# Shaping a minibinder against a YCII-related domain

Our starting design is an 81-residue minibinder that lays three helices against a YCII-related domain-containing protein from Suillineae.

The target: MKMHHYMVWAPDYTDEGALARRMAIRPKHFIDVNKIIKQGVLKAAGGLLAPESQDAEPQDRKFVGSALIYEAESFEEARRLVEADVYWKENVWDKEKLVILPILMATTLPERAGVTQPMSEGQD

The starting binder: SEEEEEFFAGLSDEELEAMLEKELKLLKGAYERAKKEGASEEEQEAFKEAFKSIAQLFPGFIIEDNFLKVLAAFAPEFANS

Modelled complex:
């Protein structure tokens, strides 16, 4: 079986309600992605921060999007994984800016990612 | 949902309470920062709806007293509903 890896860059919408929408469904997003992390499908993931908040305390982090690496058989399957995410469905991720590209890994990826901070969105 | 129920079933009561407290603290931080930056009434209402959504996700596993204390400390306008 031939598997590929896909990098997703998912900026958030920036309207006045956008951050509240992300925060409202973040627990459901974490629960859902925890399943695909355990299945070895989501190889890496994290919340993207505004650069000025890199060292902020968790409650002060300014999230601007997400970055993910999926393992999938095809681009179409990777797109389905993205569109199944509650962040896509509930208009957290900007559907016009989101980018999916196959990535040729120069470094190794785990068979299954660790679940310490899979979203890096202040879960700790 | 079925995924939510399975996920929560794998956690102790202490882990559930810690998860809820963390989520409400993060949301409180985002809300207060938005208010300091001049958030519109519409944006503030969006945050209040976000608190309701989180509360709906954690209804059955949380010791009612701890949940109400956290909610009242963070969003007192919801503690009376």
């Amino acid at each position: 079986m031939k598997m590929h890896h896909y990098m997703v860059w998912a900026p958030d919408y920036t309207d006045e309600g956008a951050l509240a929408r992300r925060m409202a469904i973040r627990p459901k997003h974490f629960i859902d992605v925890n399943k695909i992390i355990k299945q070895g499908v989501l190889k890496a993931a994290g919340g993207l921060l505004a650069p000025e908040s890199q060292d902020a305390e968790p409650q002060d982090r300014k999230f601007v999007g997400s970055a993910l690496i999926y393992e999938a058989e095809s681009f179409e399957e990777a797109r389905r994984l993205v569109e199944a995410d509650v962040y896509w469905k509930e208009n957290v991720w900007d559907k016009e800016k989101l980018v999916i590209l196959p990535i040729l890994m120069a470094t190794t990826l785990p068979e299954r990612a660790g679940v310490t901070q899979p979203m890096s969105e202040g879960q700790d | 949902s079925e995924e939510e129920e399975e996920f929560f079933a794998g956690l102790s009561d202490e882990e559930l309470e810690a998860m809820l407290e963390k989520e409400l603290k993060l949301l409180k931080g985002a809300y207060e920062r938005a208010k300091k930056e001049g958030a519109s009434e519409e944006e503030q209402e969006a945050f209040k709806e976000a608190f309701k959504s989180i509360a709906q996700l954690f209804p059955g596993f949380i010791i009612e007293d701890n949940f109400l204390k956290v909610l009242a400390a963070f969003a007192p306008e919801f503690a009376n509903s």

All the structures here are predicted, and every binding outcome is inferred from them rather than measured.

The binder's first helix rests F7 and F8 on target I31, with salt bridges from E3 and E4 to target K35 and K28. Its second helix crosses target M23, R26 and P27, and its third covers target L19, A20 and A24. We compare each variant with the best design so far, which we call the reference.

## L27A

Binder L27, in the second helix, packs on target M23. Trimming it to alanine is predicted to make the binder bind better. A27 still touches M23, and binder A30 now reaches target L19 and M23, so the smaller side chain may let the helix settle closer. This becomes our reference.

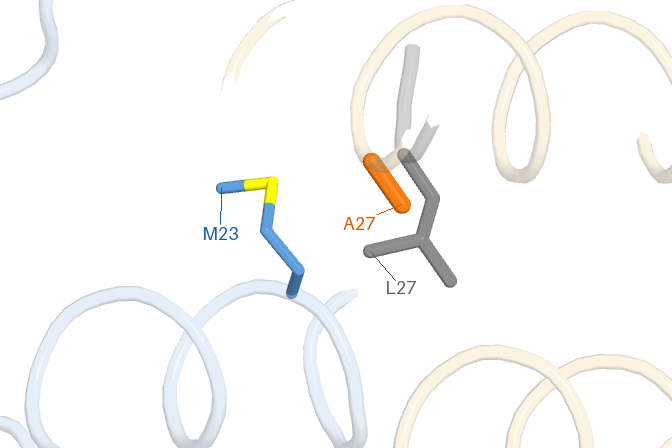
L27A beside target M23, with the old side chain gray, the new one orange and target residues blue. Each close-up shows one of several predicted models, with close polar atoms joined by dashes; only those that persist from model to model count as bonds in the text.

## E4R/E43L

Binder E4 pairs with target K28 and packs on I31, while binder E43 lies against the like-charged target E16. In predicted binding, this pair of swaps is a step backward. L43 removes a repulsion, but R4 gives up the salt bridge and only grazes I31, and binder F47 slips off target L19. Either swap could be responsible. We keep the reference.

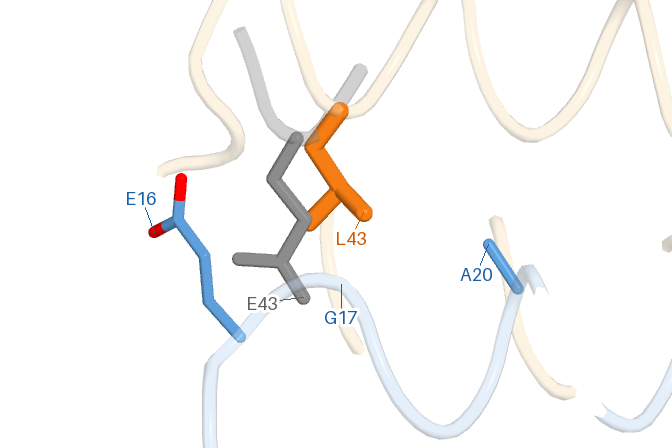
E43L with target E16, G17 and A20.

## E3T/K25R

Binder E3 bridges to target K35 but also sits near the acidic D32. Binder K25 packs on target Q59. Binding-wise, the modelled variant is improved. T3 keeps the K35 packing without the charge, R25 stays on Q59, and binder M19 reaches target M119. Relief from repulsion may outweigh the lost bridge, though we cannot separate the swaps. Both go forward.

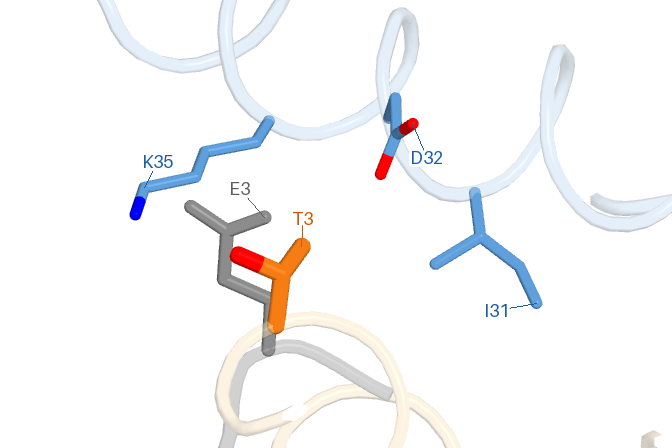
E3T with target I31, D32 and K35.

## E23N/A30L

In the second helix, binder E23 forms a salt bridge with target R26 and packs on P27 and M119; binder A30 rests on target L19 and M23. With these swaps, we expect far worse binding. The prediction finds no reliable placement for the binder. Asparagine cannot keep the charge pair, and leucine may crowd a close approach. The reference stands.

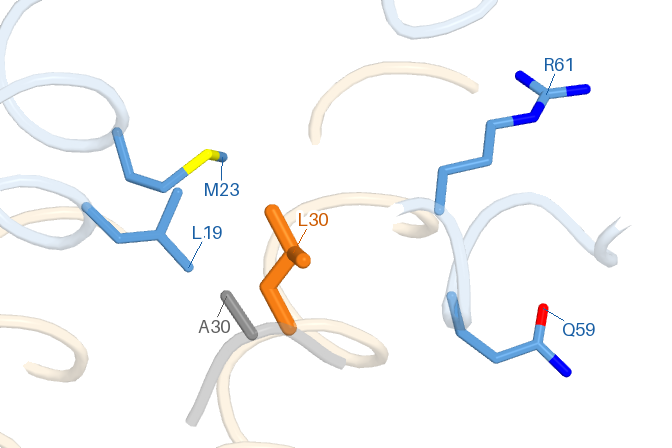
A30L with target L19, M23, Q59 and R61.

## A27S/A50G

These binder alanines touch target M23 and A24, respectively. If we introduce both swaps, predicted binding stays about the same. Both contacts become faint, while binder S40 gains a backbone hydrogen bond to target E16. Small residues seem tolerated here, but we do not adopt them.

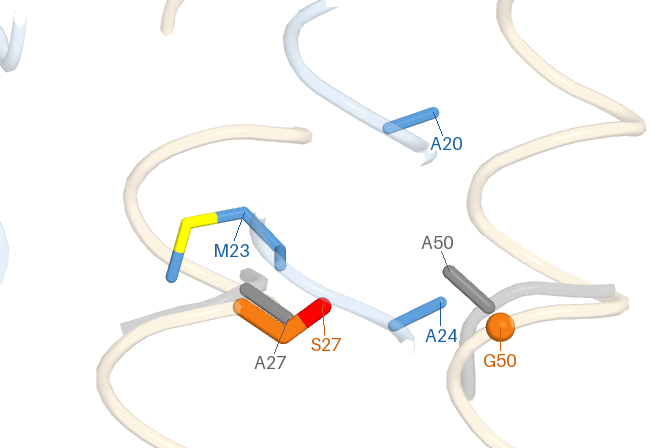
A50G and A27S with target A20, M23 and A24.

## F8W/E23M

Binder F8 packs on target I31, and binder E23 holds the bridge to target R26. Applied to the reference, these swaps strongly disfavor predicted binding, and no dependable complex emerges. Methionine offers no charge to R26, and tryptophan may be too large for its place. We set both aside.

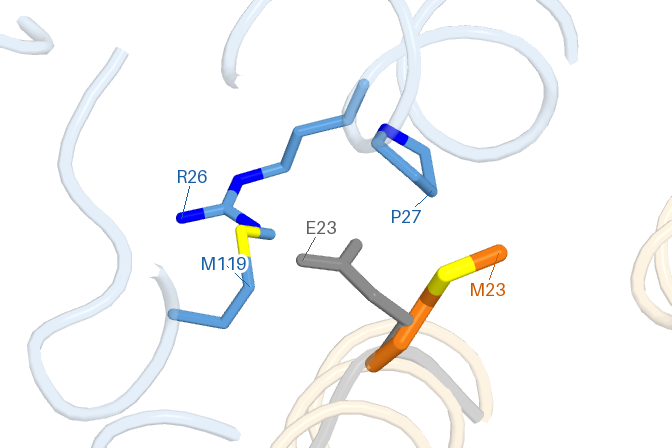
E23M, with the variant laid onto the earlier design's pose, beside target R26, P27 and M119.

## E4V/F47Y

In this reference, binder E4 packs on target I31, and F47, in the third helix, covers target L19 and A20. The two swaps make the binder bind far worse in the prediction. V4 has no lasting contact, and Y47 keeps A20 but loses L19. A hydroxyl may suit this nonpolar patch poorly, although the valine could matter as much. Neither is kept.

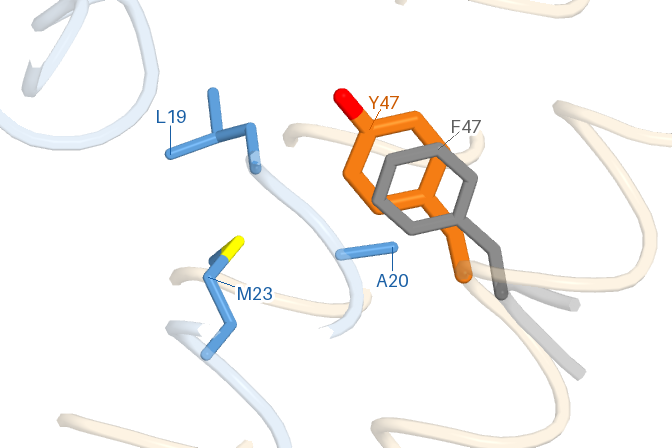
F47Y with target L19, A20 and M23.

## A18G

Binder A18, in the second helix, has no consistent contact with the target. In computed binding, glycine is neither a gain nor a loss. G18 just brushes target S120, as we might expect of a position on the margin. We stay with alanine.

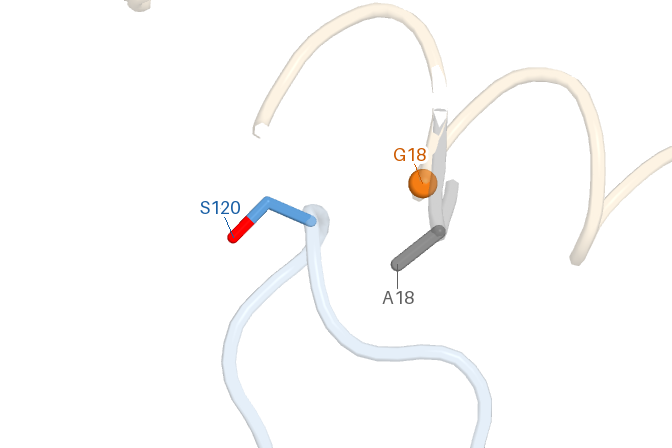
A18G near target S120.

## R25Q/G29R

Binder R25 packs on target Q59, which binder G29 only skims. This variant's predicted binding is severely impaired, and its position on the target is uncertain. Arginine may not fit where glycine sat, or the long basic side chain at 25 may be missed. The reference holds.

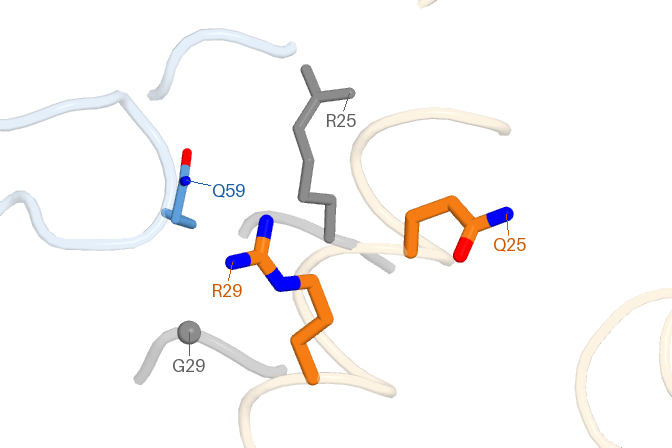
R25Q and G29R beside target Q59.

## S40Y/S53T

Binder S40, in a loop, hydrogen-bonds to target E16, and binder S53 lightly touches target A24. If we make these swaps, the binder is expected to bind worse. T53 packs on A24, but Y40 loses the hydrogen bond, and binder I54 leaves target P27. Those losses may outweigh the gains, which include a bridge from binder E37 to target K62. We drop the pair.

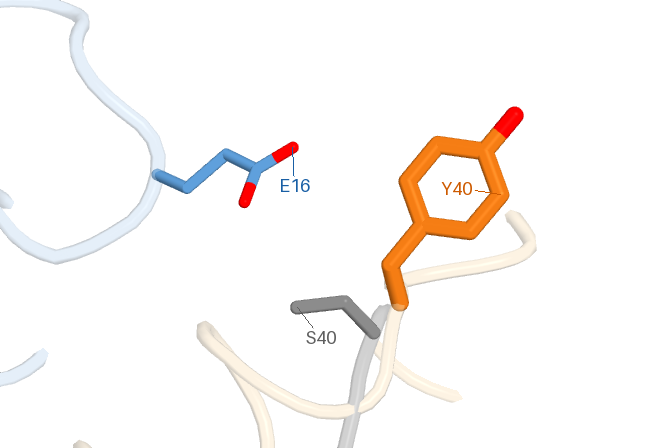
S40Y beside target E16.

## E23L/F47R

Here we change binder E23, the partner of target R26, and binder F47, which lies on target L19 and A20. With both introduced, predicted binding weakens sharply, and the binder has no trustworthy pose. The chemistry looks mismatched twice over: a hydrocarbon facing a charge, and a charge facing hydrocarbon. Neither goes forward.

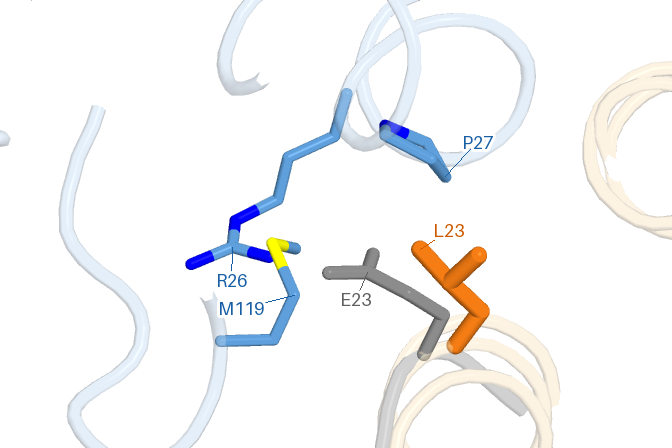
E23L, with the variant placed on the earlier design's pose, near target R26, P27 and M119.

## M19F/A27F

Binder M19 touches target I31 and M119, and binder A27 touches target M23. Applied to the reference, the two phenylalanines disfavor modelled binding. F19 adds target P27 and F30, and F27 stays on M23, but binder I54 loses P27. Bulk at 27 may hold the helices off the surface, which would fit the earlier gain from alanine. The reference is unchanged.

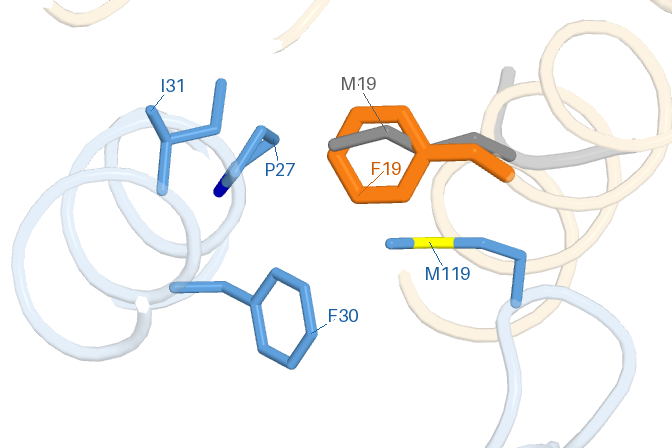
M19F among target P27, F30, I31 and M119.

## F8M/E23L

We return to binder F8, on target I31, and binder E23, on target R26, P27 and M119. These swaps make predicted binding far worse, again without a credible pose, and we discard them. Asparagine, methionine and leucine at 23 have all accompanied this result. That points toward the salt bridge, but each came with a second swap.

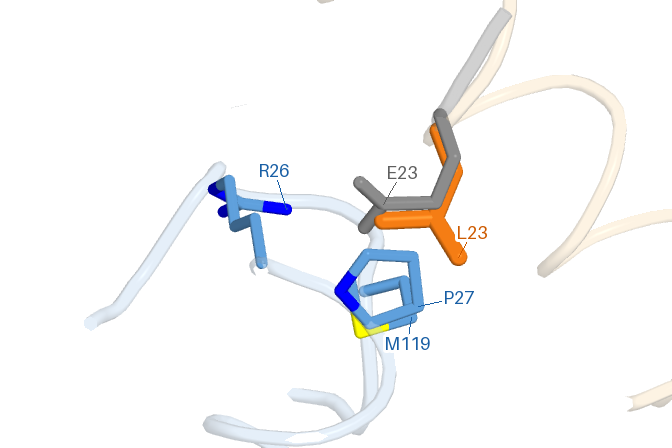
E23L, with the variant overlaid on the earlier design's pose, alongside target R26, P27 and M119.

## L26V

Binder L26 packs on target R26 and P58. In predicted binding, valine is neither better nor worse. The shorter side chain keeps P58 and lets go of R26, while binder E23 picks up target F30. Packing on R26 from this position seems dispensable. We retain leucine.

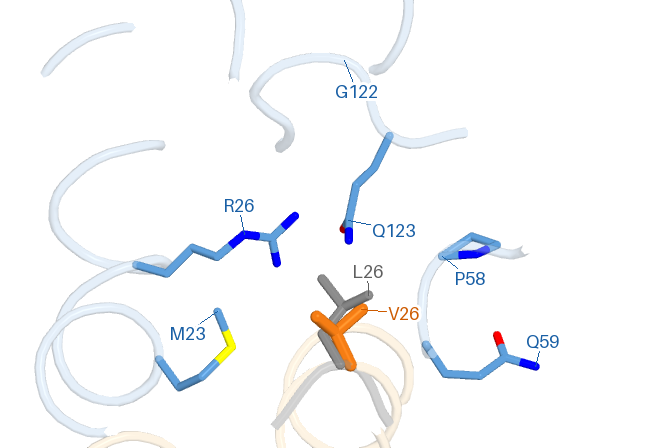
L26V with target M23, R26, P58, Q59, G122 and Q123.

## L11K/K22Y

Binder L11, in a loop, makes no stable contact, and K22, in the second helix, only grazes target E121 and G122. The variant's computed binding is improved. Y22 packs on target P58, Q117 and P118 and hydrogen-bonds to R61. K11 reaches target M119, though it sits near the like-charged K38, and binder L26 gains target F63.

Tyrosine offers a flat ring for prolines to pack against and a hydroxyl for polar partners. That is an appealing explanation, but lysine may contribute too. Both enter the reference.

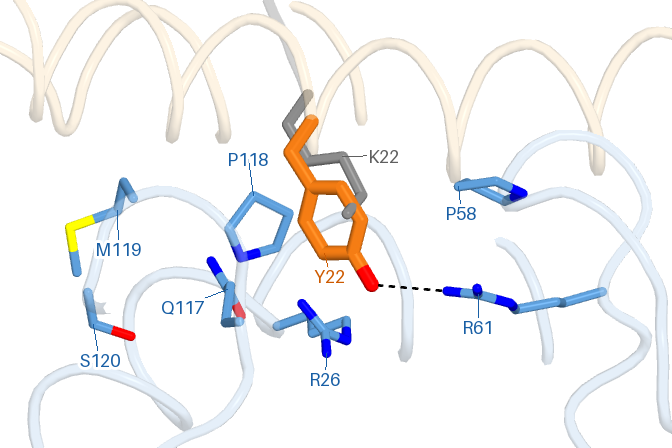
K22Y with target R26, P58, R61, Q117, P118, M119 and S120.

## K11F/A50M

Binder K11 now packs on target M119 near K38, and binder A50 sits on target A24. If we make these swaps, the binder is predicted to bind far worse. M50 spreads over target A20, M23 and A24, but F11 loses steady contact, binder T3 leaves target K35, and binder M19 leaves P27 and I31. Methionine may wedge the surfaces apart. We keep the reference.

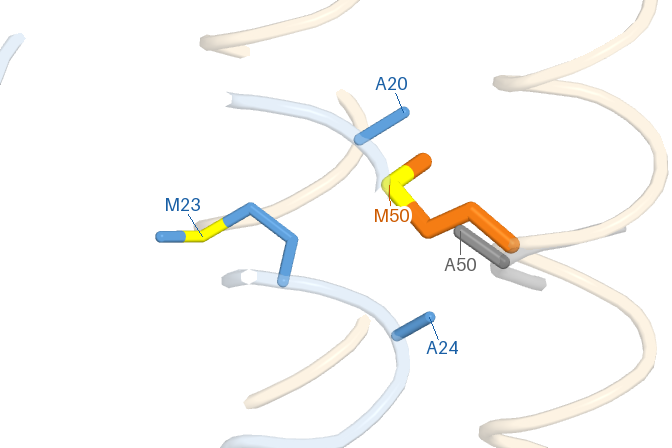
A50M with target A20, M23 and A24.

## G10E

Binder G10, in the first helix, has no regular target partner. If we introduce glutamate, expected binding stays about the same. E10 does form a salt bridge with target K38, but at an exposed edge such a pair may barely repay the water it displaces. Glycine stays.

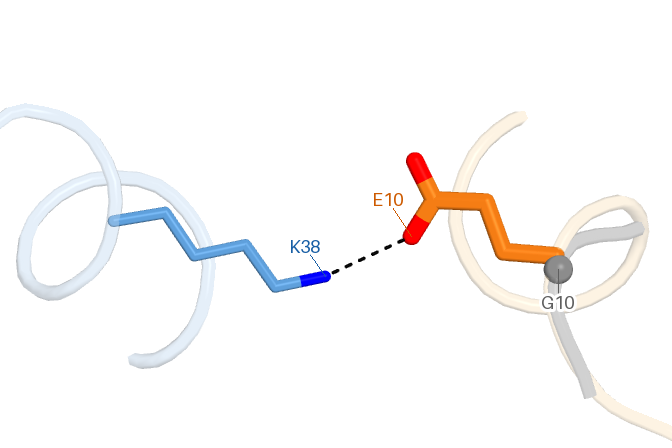
G10E beside target K38.

## M19L/A50E

Binder M19 spans target P27, I31 and M119, while binder A50 meets target A24. Applied together, these swaps strongly disfavor predicted binding. L19 in the binder loses its hold, and E50 presses a charge against the nonpolar A24. Binder A27 also comes off target M23. Lost reach at 19 or added bulk and charge at 50 could explain this. We take neither.

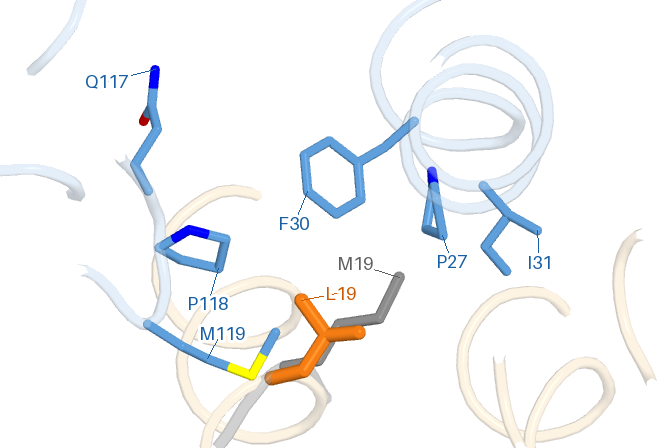
M19L with target P27, F30, I31, Q117, P118 and M119.

## S1D

Binder S1, at the start of the chain, has no persistent contact. Aspartate makes no real difference to predicted binding. D1 bridges to target K28 but lies near D32, so attraction and repulsion may cancel. We leave serine in place.

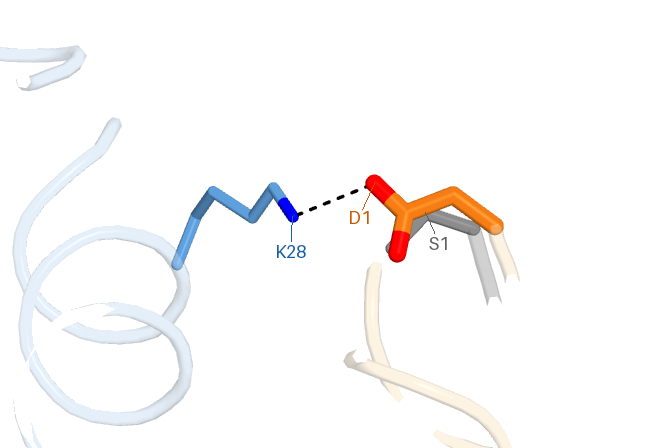
S1D beside target K28.

## What this target wants

Our best design carries E3T/L11K/K22Y/K25R/L27A. It has a confidently modelled interface and is predicted to bind far better than the start.

Its sequence: SETEEEFFAGKSDEELEAMLEYELRLAKGAYERAKKEGASEEEQEAFKEAFKSIAQLFPGFIIEDNFLKVLAAFAPEFANS

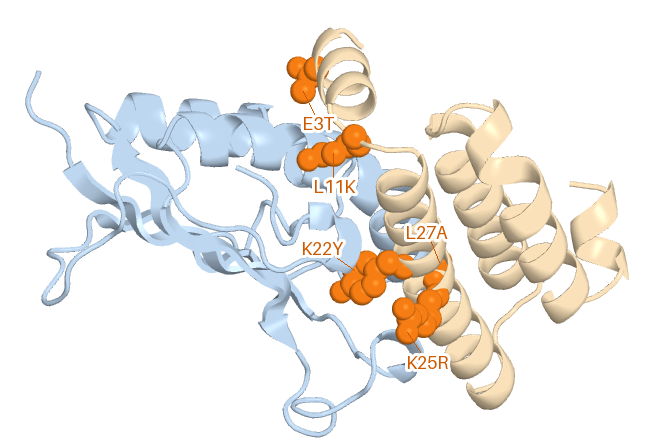
The final complex, with the target pale blue, the binder pale orange and side chains that differ from the start as orange spheres.

The predictions favor nonpolar cover along the target's helical face: binder F7 and F8 on target I31, binder M19 across target P27, I31 and M119, binder F47 on target L19 and A20, and binder I54 and L57 on target P27. Where the helices approach target M23 and A24, they favor small residues at binder 27 and probably at 30 and 50.

Around that core, they favor an acid at binder 23 facing target R26, a serine at 40 bonding to target E16, and a tyrosine at 22 reaching target P58, R61 and P118. The favored design also has T3 on target K35, K11 on M119 and R25 on P58 and Q59. These lessons rest on paired swaps, so each remains tentative.

The predictions argue against bulk at the close approaches, charge on the nonpolar patches, and giving up the bridge to target R26. Extra salt bridges from binder 1 or 10 bring no predicted gain, and a side chain that touches more of the target can still come with a poorer overall fit.